Designing a minibinder against a DUF411 protein

A histidine in the company of cysteines marks this site on a bacterial DUF411 domain-containing protein. The surface around it is mostly loops, and the binder is a 73-residue protein with three helices. Every structure and outcome here is a computer prediction, untested at the bench.

Target sequence: MTIYKNPSCGCCTKWAERLHKQGFDTEVRPVNNLEQIKRQVGVPSKLAACHTAEVGGYFVEGHVPAADIKRLLKEKPDNAGLTTPGMPVGSPGMEVPDHAPQPYKVYAIDHQGNAQVFASH

Starting binder: YSEEYRQLFDDARDEIEYMLEYSEPGRDEYKSARNFMRILVEVMERDGYLSEEMLESFEEMYEKLEEAIEENQ

The predicted pose of the binder on its target:
């Protein structure tokens, strides 16, 4: 799994650590052309996060749980990738100490940029 | 928790700055970020880890997020 980020941004560090603990071989790659990479892998502009990952021919955008990525790679659906919109409290990398996680959804994005619920947390 | 709170604040600030400057997501994403920062700052203030510098940074971000939410109705 390759994780692309802006060179000065630390926003994906905890997320990458969570994925690594769940068995992903994560490579973090600082790049100066993150917006171009997002377009090339098919991330819709409205869903763009501070980092973009690529795994198994899919994009993974935002704070997506490892279990959802594993299910994606097992099922191999005909879509472009997954996204967790925003910064949900309790999503991977957004865990607030001494605060309960809040519900959020992970979406599958098709090749036209349309979203469907992939998982609920 | 001191170092963990500090790193989480810095990571969230970086993500919010990206939203405001580059990605321009929808209203719901801005609301999600506003909710995260409000909760984090409340917990940090309660536990005594919120510096004056962090509070000033939070207030600036929060105002910008509220403007973005209003503009994306």
């Amino acid at each position: 799994m390759t994780i692309y980020k802006n060179p000065s941004c630390g926003c994906c560090t905890k997320w990458a650590e969570r994925l690594h603990k769940q068995g992903f071989d994560t490579e973090v790659r600082p790049v100066n052309n993150l917006e171009q990479i997002k377009r090339q892998v098919g991330v819709p502009s409205k869903l763009a996060a501070c980092h973009t990952a690529e795994v198994g021919g899919y994009f993974v955008e935002g704070h997506v749980p490892a279990a959802d990525i594993k299910r994606l790679l097992k099922e191999k659906p005909d879509n472009a990738g997954l996204t967790t919109p925003g910064m949900p409290v309790g999503s991977p990398g957004m865990e607030v100490p001494d605060h309960a996680p809040q519900p959020y959804k992970v979406y599958a994005i098709d090749h036209q940029g349309n979203a469907q619920v992939f998982a609920s947390h | 928790y001191s170092e963990e709170y500090r790193q989480l604040f810095d990571d969230a600030r970086d993500e919010i700055e990206y939203m405001l400057e580059y990605s321009e997501p929808g209203r719901d994403e801005y609301k999600s970020a506003r909710n995260f920062m409000r909760i984090l700052v409340e917990v940090m203030e309660r536990d005594g880890y919120l510096s004056e510098e962090m509070l000033e940074s939070f207030e600036e971000m929060y105002e910008k997020l509220e403007e973005a939410i209003e503009e994306n109705q």

The binder's first helix runs past target Cys9, Cys11, Cys50 and His63, while its second lies along the target's loop residues from Pro85 to Gln102. Each mutant is made from the best design so far, called the reference, and compared with it. The starting binder is the first reference.

1. Q: What does E4V/D14N/S32R/F36A do? A: Computed binding goes down sharply. Binder Phe36 rests against target Met87, Val89, Met94 and Val96, whereas alanine reaches only Met87. Binder positions 14 and 32 also lose their hydrogen bonds to the backbone of target Gly10 and Met87, respectively. Both the thinner hydrophobic packing and the missing bonds could contribute.

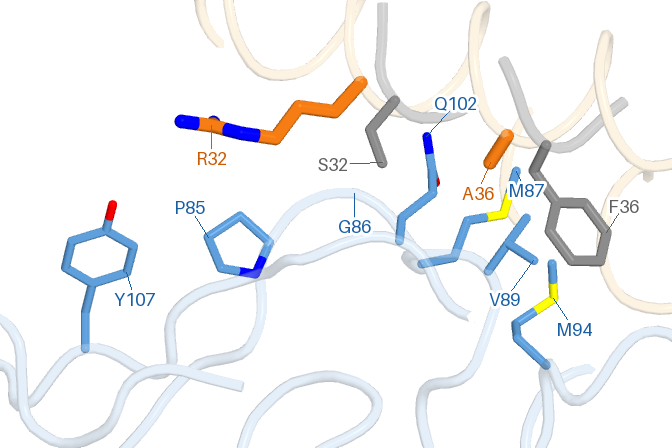
F36A and S32R, with old side chains in gray and new ones in orange, beside target residues in blue, including Gly86, Met87, Val89 and Met94. The close-ups each come from a single predicted structure, whose polar contacts are dashed; only those that persist from model to model count as bonds in the text.

2. Q: How does E4V/Y5L/Y22H/N35T fare? A: It underperforms in silico. Binder Thr35 lacks the hydrogen bond that asparagine makes to target Gln102, and binder Val4 only grazes target Pro97, where glutamate sits snugly. Contacts at binder positions 5 and 22 change little, so the shorter reach at 4 and 35 may be responsible.

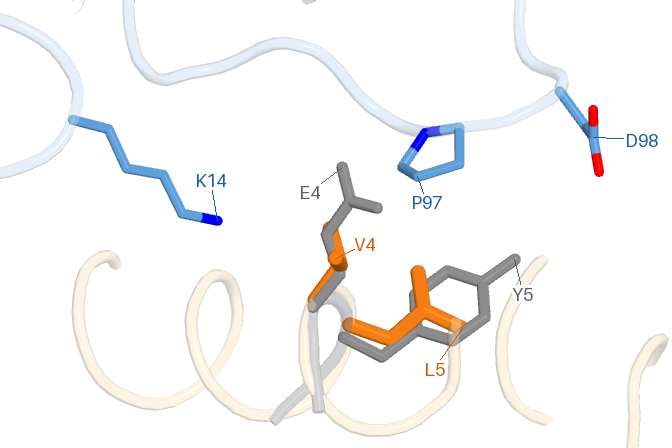
E4V and Y5L with target Lys14, Pro97 and Asp98.

3. Q: What follows from M19Y/E24D? A: Predicted binding is about the same. Binder Tyr19 keeps methionine's contact with target Met87 but not with Gly86. Binder Asp24 gains a backbone hydrogen bond to target Lys46, while binder Tyr1 lets go of target Asp98. The gains and losses may cancel.

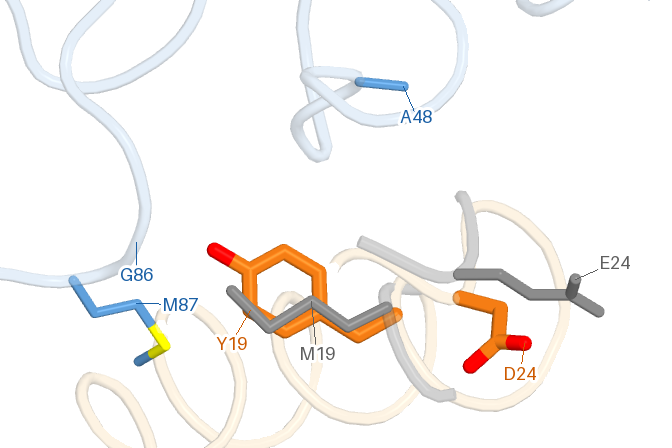
M19Y and E24D with target Ala48, Gly86 and Met87.

4. Q: What about Y5F/E29I? A: The pair is predicted to boost binding, and this mutant becomes the reference. Binder Phe5 still lies on target Pro97, and binder Ile29 on target Pro85 and Gly86. These nonpolar neighbors plausibly suit side chains that carry no hydroxyl or charge. Elsewhere, binder Glu15 and Tyr18 extend their packing, though binder Ser23 loses a hydrogen bond.

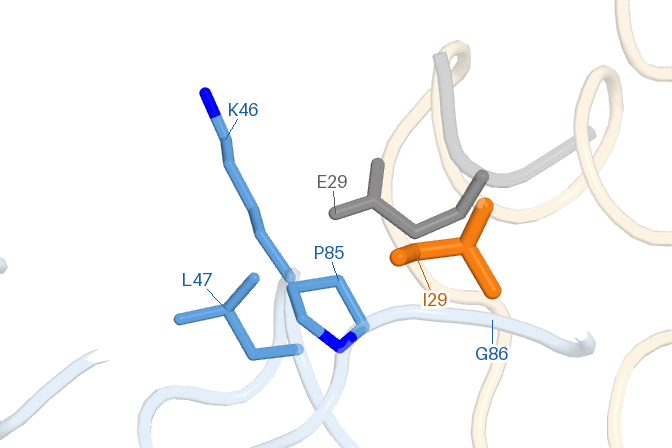
E29I beside target Lys46, Leu47, Pro85 and Gly86.

5. Q: How does E15K/Y18W compare? A: It is less likely to bind, by the model. Binder Trp18 gives up tyrosine's hydrogen bond to target Glu35, along with its packing against target Asn6, Lys38 and Ala49. Binder Lys15 still hydrogen-bonds to target His63, but reverses the charge there. Either the bulkier ring or the positive charge could be a poor fit.

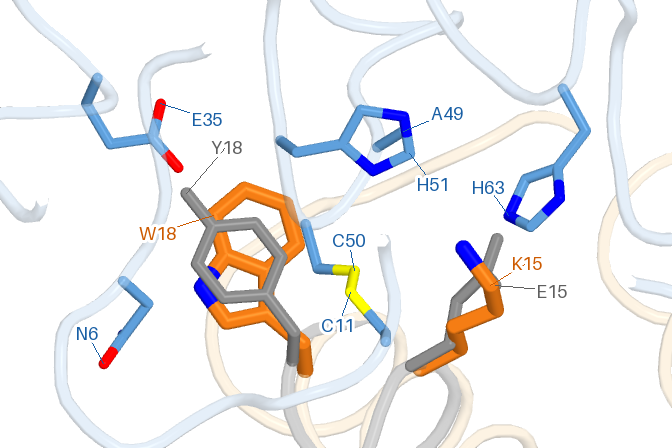
Y18W and E15K among target Asn6, Cys11, Glu35, Cys50 and His63.

6. Q: What is the effect of D11N/A12S/M19Y/G26A? A: Computed binding goes up, and all four replacements carry forward. Binder Ala26 keeps the backbone-to-backbone hydrogen bond with target Lys46 and now also nestles against that residue. Binder position 11 sheds its charge and shifts from target Cys11 to Gly10. Binder Ser12 makes only light contact, and Tyr19 stays on target Met87. No single replacement can be credited.

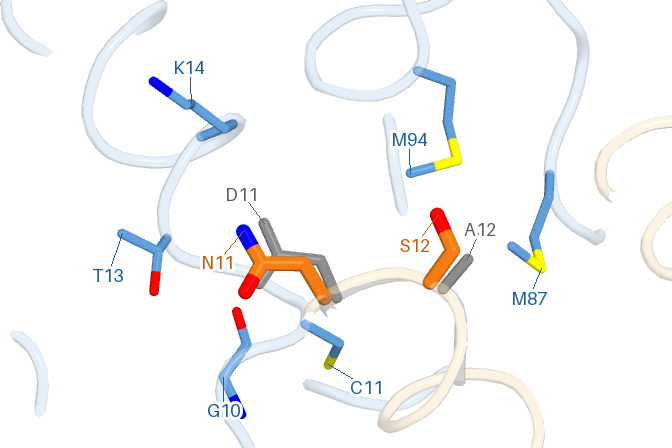
D11N and A12S near target Gly10, Cys11, Met87 and Met94.

7. Q: What happens with E15D/S23G/S32A/F36Y? A: The predicted effect is strongly negative. Binder Asp15, one carbon shorter than glutamate, loses the hydrogen bond to target His63 and the close fit around it. Binder Ala32 has no hydroxyl to offer the backbone of target Met87, and binder Tyr36 no longer leans on that methionine. Binder Gly23 drops a faint contact. Disruption around target His63 and Met87 seems the likeliest cause.

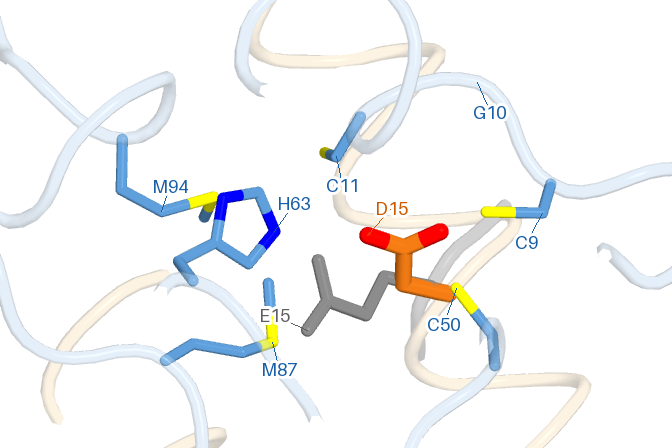
E15D with target Cys9, Cys11, Cys50, His63 and Met87.

8. Q: Where does Y1R/Y19I/I29E/S32M land? A: It underperforms by a wide margin in silico. Binder Met32 covers more of the target's loop but forfeits the hydrogen bond to the Met87 backbone. Binder Ile19 leaves target Met87 for Ala48, binder Glu29 retains only target Pro85, and binder Arg1 disengages. Extra packing at position 32 apparently cannot offset the combined losses.

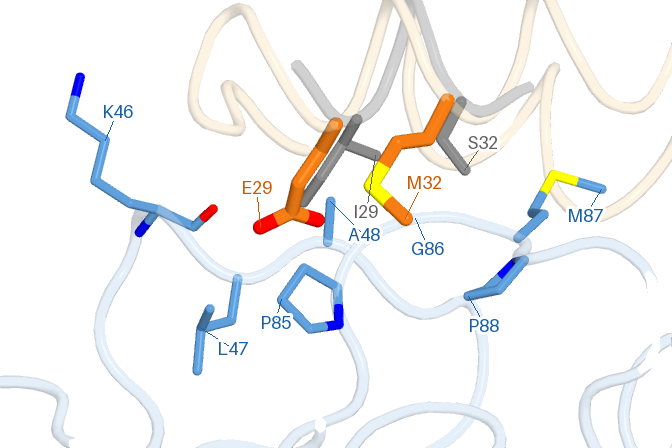
I29E and S32M beside target Leu47, Pro85, Gly86, Met87 and Pro88.

9. Q: What does Q7E/Y22K/E24D/E70R change? A: This mutant outperforms the reference in silico and takes its place. Binder Glu7 turns a hydrogen bond with target Lys14 into a salt bridge. Binder Asp24 forms both a salt bridge and a backbone hydrogen bond with target Lys46. Binder Lys22 only brushes the target, and Arg70 stays clear. Charge pairing is a reasonable explanation, although E24D brings no net gain in mutant 3, where its salt bridge does not appear.

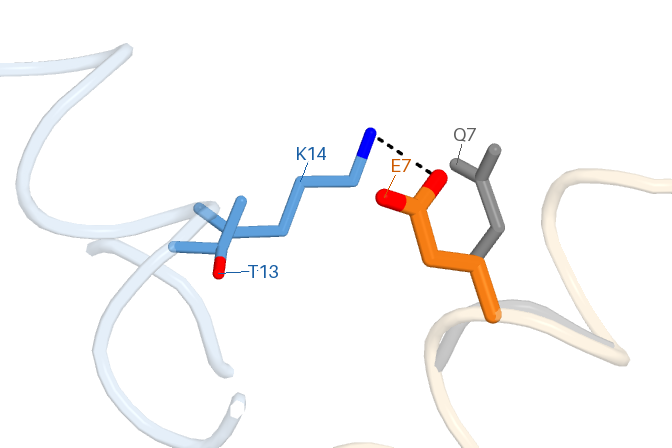
Q7E next to target Thr13 and Lys14.

10. Q: How does P25L/E53R turn out? A: Computed binding holds steady, so neither replacement is kept. Binder Leu25 settles against target Lys46 and Ala48, where proline makes scant contact, and binder Lys22 gains a salt bridge to target Glu35. Binder Arg53, in the third helix, is off the interface. The contacts do not explain the lack of gain.

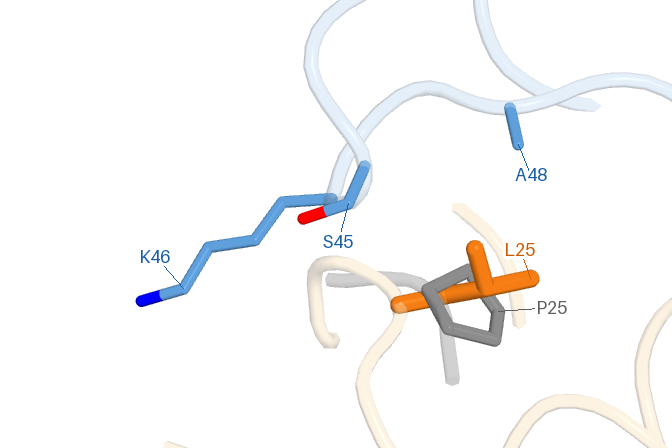
P25L with target Ser45, Lys46 and Ala48.

11. Q: What comes of D14G/Y18F/N35R/R46E? A: It is far less likely to bind, by the model, which cannot place it reliably on the target. In the reference, all four binder residues make hydrogen bonds: Asp14 to target Gly10, Tyr18 to target Glu35 and Ala49, Asn35 to target Gln102, and Arg46 to target Asp98. Disturbing them together may be too much, and glycine can also loosen a helix.

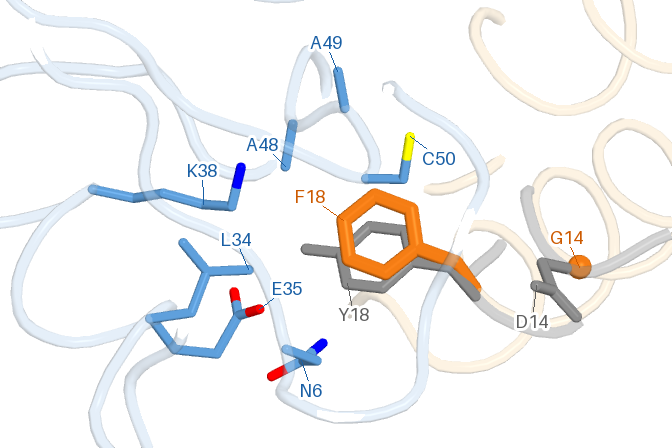
Y18F and D14G, laid onto the reference's pose, near target Glu35, Lys38, Ala49 and Cys50.

12. Q: And E21R/P25L? A: The predicted effect is neutral, and the reference stands. Binder Arg21 just reaches target Asn6, and binder Leu25 again meets target Lys46 and Ala48. As in mutant 10, binder Tyr19 gains a hydrogen bond to the backbone of target Gly86, with no evident payoff.

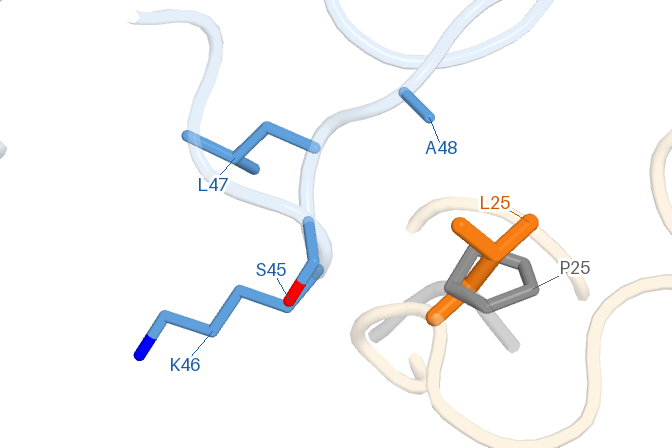
P25L beside target Ser45, Lys46, Leu47 and Ala48.

13. Q: What does P25L/S51T do? A: It performs on a par with the reference in silico and is not carried forward. Binder position 51 has no lasting contact as serine or threonine, and Leu25 repeats its earlier packing. Three similar outcomes suggest that this leucine is tolerated but adds little.

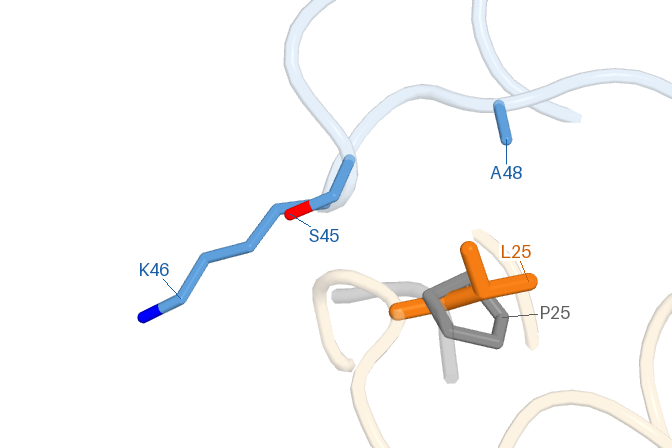
P25L near target Ser45, Lys46 and Ala48.

14. Q: How does D14N/S32N/F36M/V43I fare? A: It is predicted to diminish binding greatly. Binder Asn14 loses hold of target Cys9 and Gly10, and binder Asn32 bonds to the backbone of target Pro85 instead of Met87. Binder Met36 misses target Met87, while binder Ile43 misses target Val96. Mutant 1 also changes positions 14, 32 and 36, which points to this trio without separating its members.

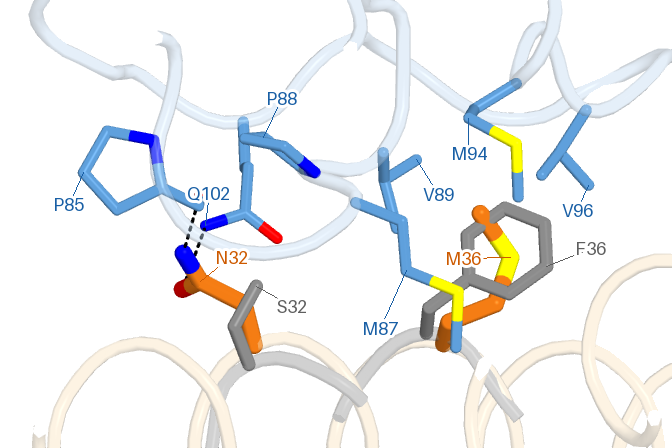
F36M and S32N among target Pro85, Met87, Val89, Met94 and Val96.

15. Q: What is the result of E4I/E7D/N11H/I29M? A: Computed binding goes down. Binder Asp7 keeps the negative charge but loses the salt bridge to target Lys14, probably for lack of reach, and binder Ile4 only skims target Pro97. Binder His11 adds contact with target Thr13, and binder Met29 keeps isoleucine's partners, so the visible losses are at positions 4 and 7.

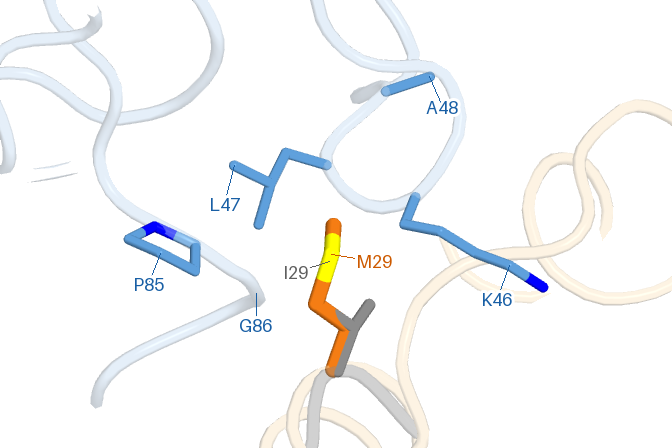
I29M beside target Leu47, Pro85 and Gly86.

16. Q: What happens with E4W/I16N/Y18S/Y19F? A: The predicted effect is large and negative, and no dependable bound arrangement emerges. In the reference, binder Ile16 and Tyr19 rest on target Met87, and binder Tyr18 lies over target Ala49 and Cys50. Small polar residues at 16 and 18 presumably strip away much of this packing.

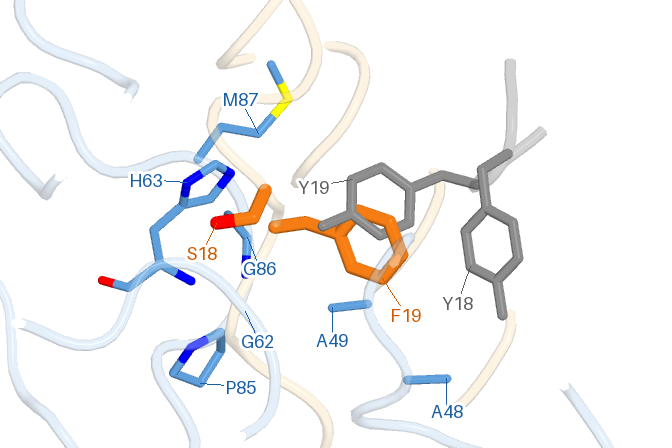
Y18S and Y19F, laid onto the reference's pose, with target Ala49, His63, Gly86 and Met87.

17. Q: How does F5Y/D14A/D24H/D47E compare? A: This set is predicted to diminish binding. Binder Ala14 cannot make aspartate's hydrogen bond to the backbone of target Gly10, and binder His24 loses the links to target Lys46. Binder Glu47 still puts a negative charge near target Asp98. New hydrogen bonds from binder Tyr5 to target Pro97 and Asp98 appear insufficient to compensate.

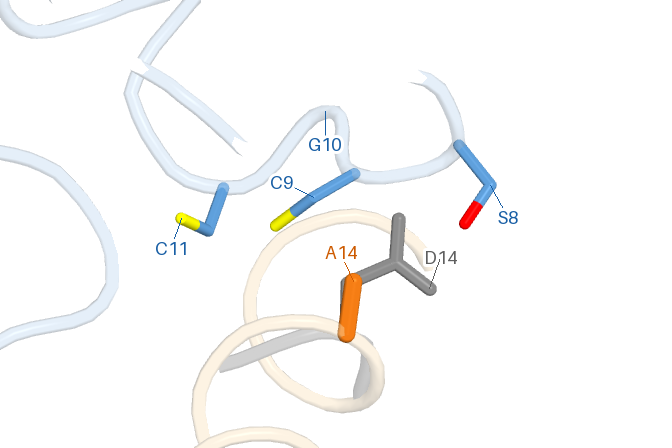
D14A with target Ser8, Cys9, Gly10 and Cys11.

18. Q: What about E4Q/E15Q/Y18F/R46L? A: It is about as likely to bind, by the model, and the reference is retained. Binder Gln15 preserves the hydrogen bond to target His63, suggesting that length and polarity matter more there than negative charge. Binder Gln4 stays on target Pro97, and binder Phe18 on target Ala49 and Cys50. The hydrogen bonds of binder Tyr18 and Arg46 vanish at no apparent net cost.

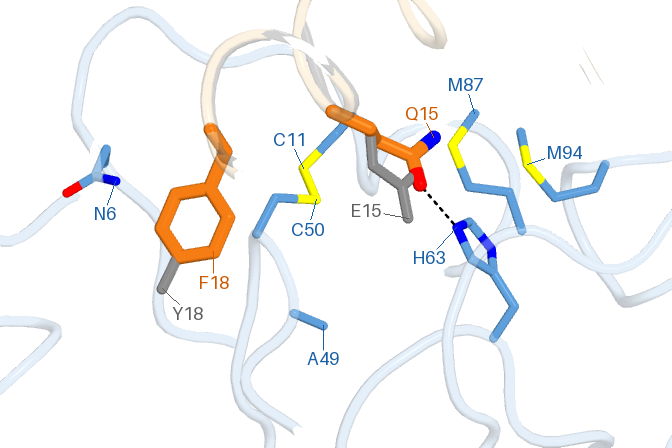
E15Q and Y18F among target Cys11, Ala49, Cys50, His63 and Met87.

19. Q: What follows from D10S/D47H? A: Computed binding goes down steeply. Binder position 10 has no stable target contact before or after, and binder His47 removes a negative charge near target Asp98, which might be expected to help. Elsewhere, binder Tyr18 and Arg46 lose hydrogen bonds to the target's backbone, and binder Ser32 slips off target Gly86. The replaced residues' own contacts do not explain the drop.

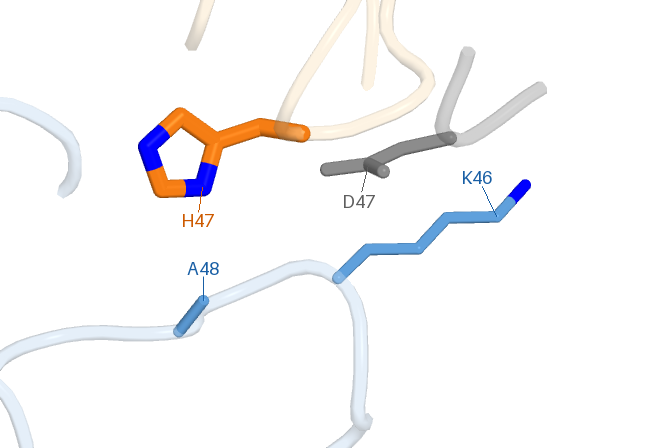
D47H, with the old binder laid onto the new pose, shown with target Lys46 and Ala48.

The best design overall is mutant 9, which far outperforms the starting binder in silico and has a confidently predicted interface. It carries Y5F/Q7E/D11N/A12S/M19Y/Y22K/E24D/G26A/E29I/E70R, accumulated through mutants 4, 6 and 9.

Final binder: YSEEFRELFDNSRDEIEYYLEKSDPARDIYKSARNFMRILVEVMERDGYLSEEMLESFEEMYEKLEEAIRENQ

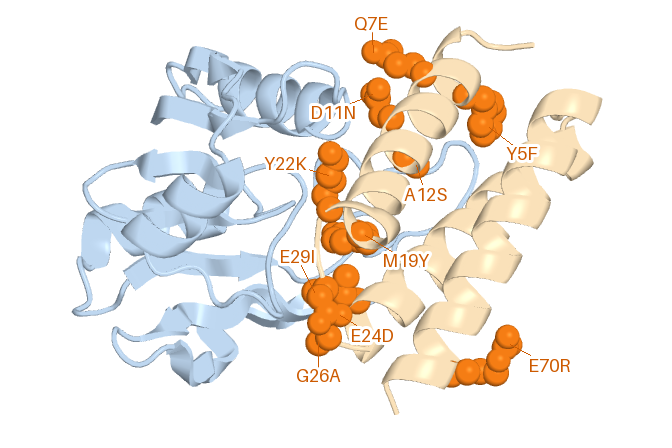
The whole final complex, with the target in pale blue, the binder in pale orange and side chains that differ from the start as orange spheres.

What does this target want? Since the replacements come in groups, each preference is an inference. At the center, the predictions favor glutamate or glutamine at binder position 15, to reach target His63, and tyrosine or phenylalanine at 18, to cover target Ala49 and Cys50. They favor hydrophobic packing around target Met87, supplied by binder Ile16, Phe36, and tyrosine or methionine at 19. Binder Asp14 and Ser32 add short polar side chains that hydrogen-bond to the backbone of the target's loops.

Toward the edges, the predictions favor binder Glu7 and Asp24 opposite target Lys14 and Lys46, and nonpolar binder Phe5 and Ile29 against target Pro97 and Pro85. Binder position 25 accepts proline or leucine.

The predictions argue against replacing binder Asp14, Ser32 or Phe36, since every mutant that does so falls behind, even with similar side chains. They also disfavor mutants with aspartate or lysine at 15, or tryptophan or serine at 18. Removing binder Asp10 and Asp47 together looks risky too, although neither makes an obviously helpful contact.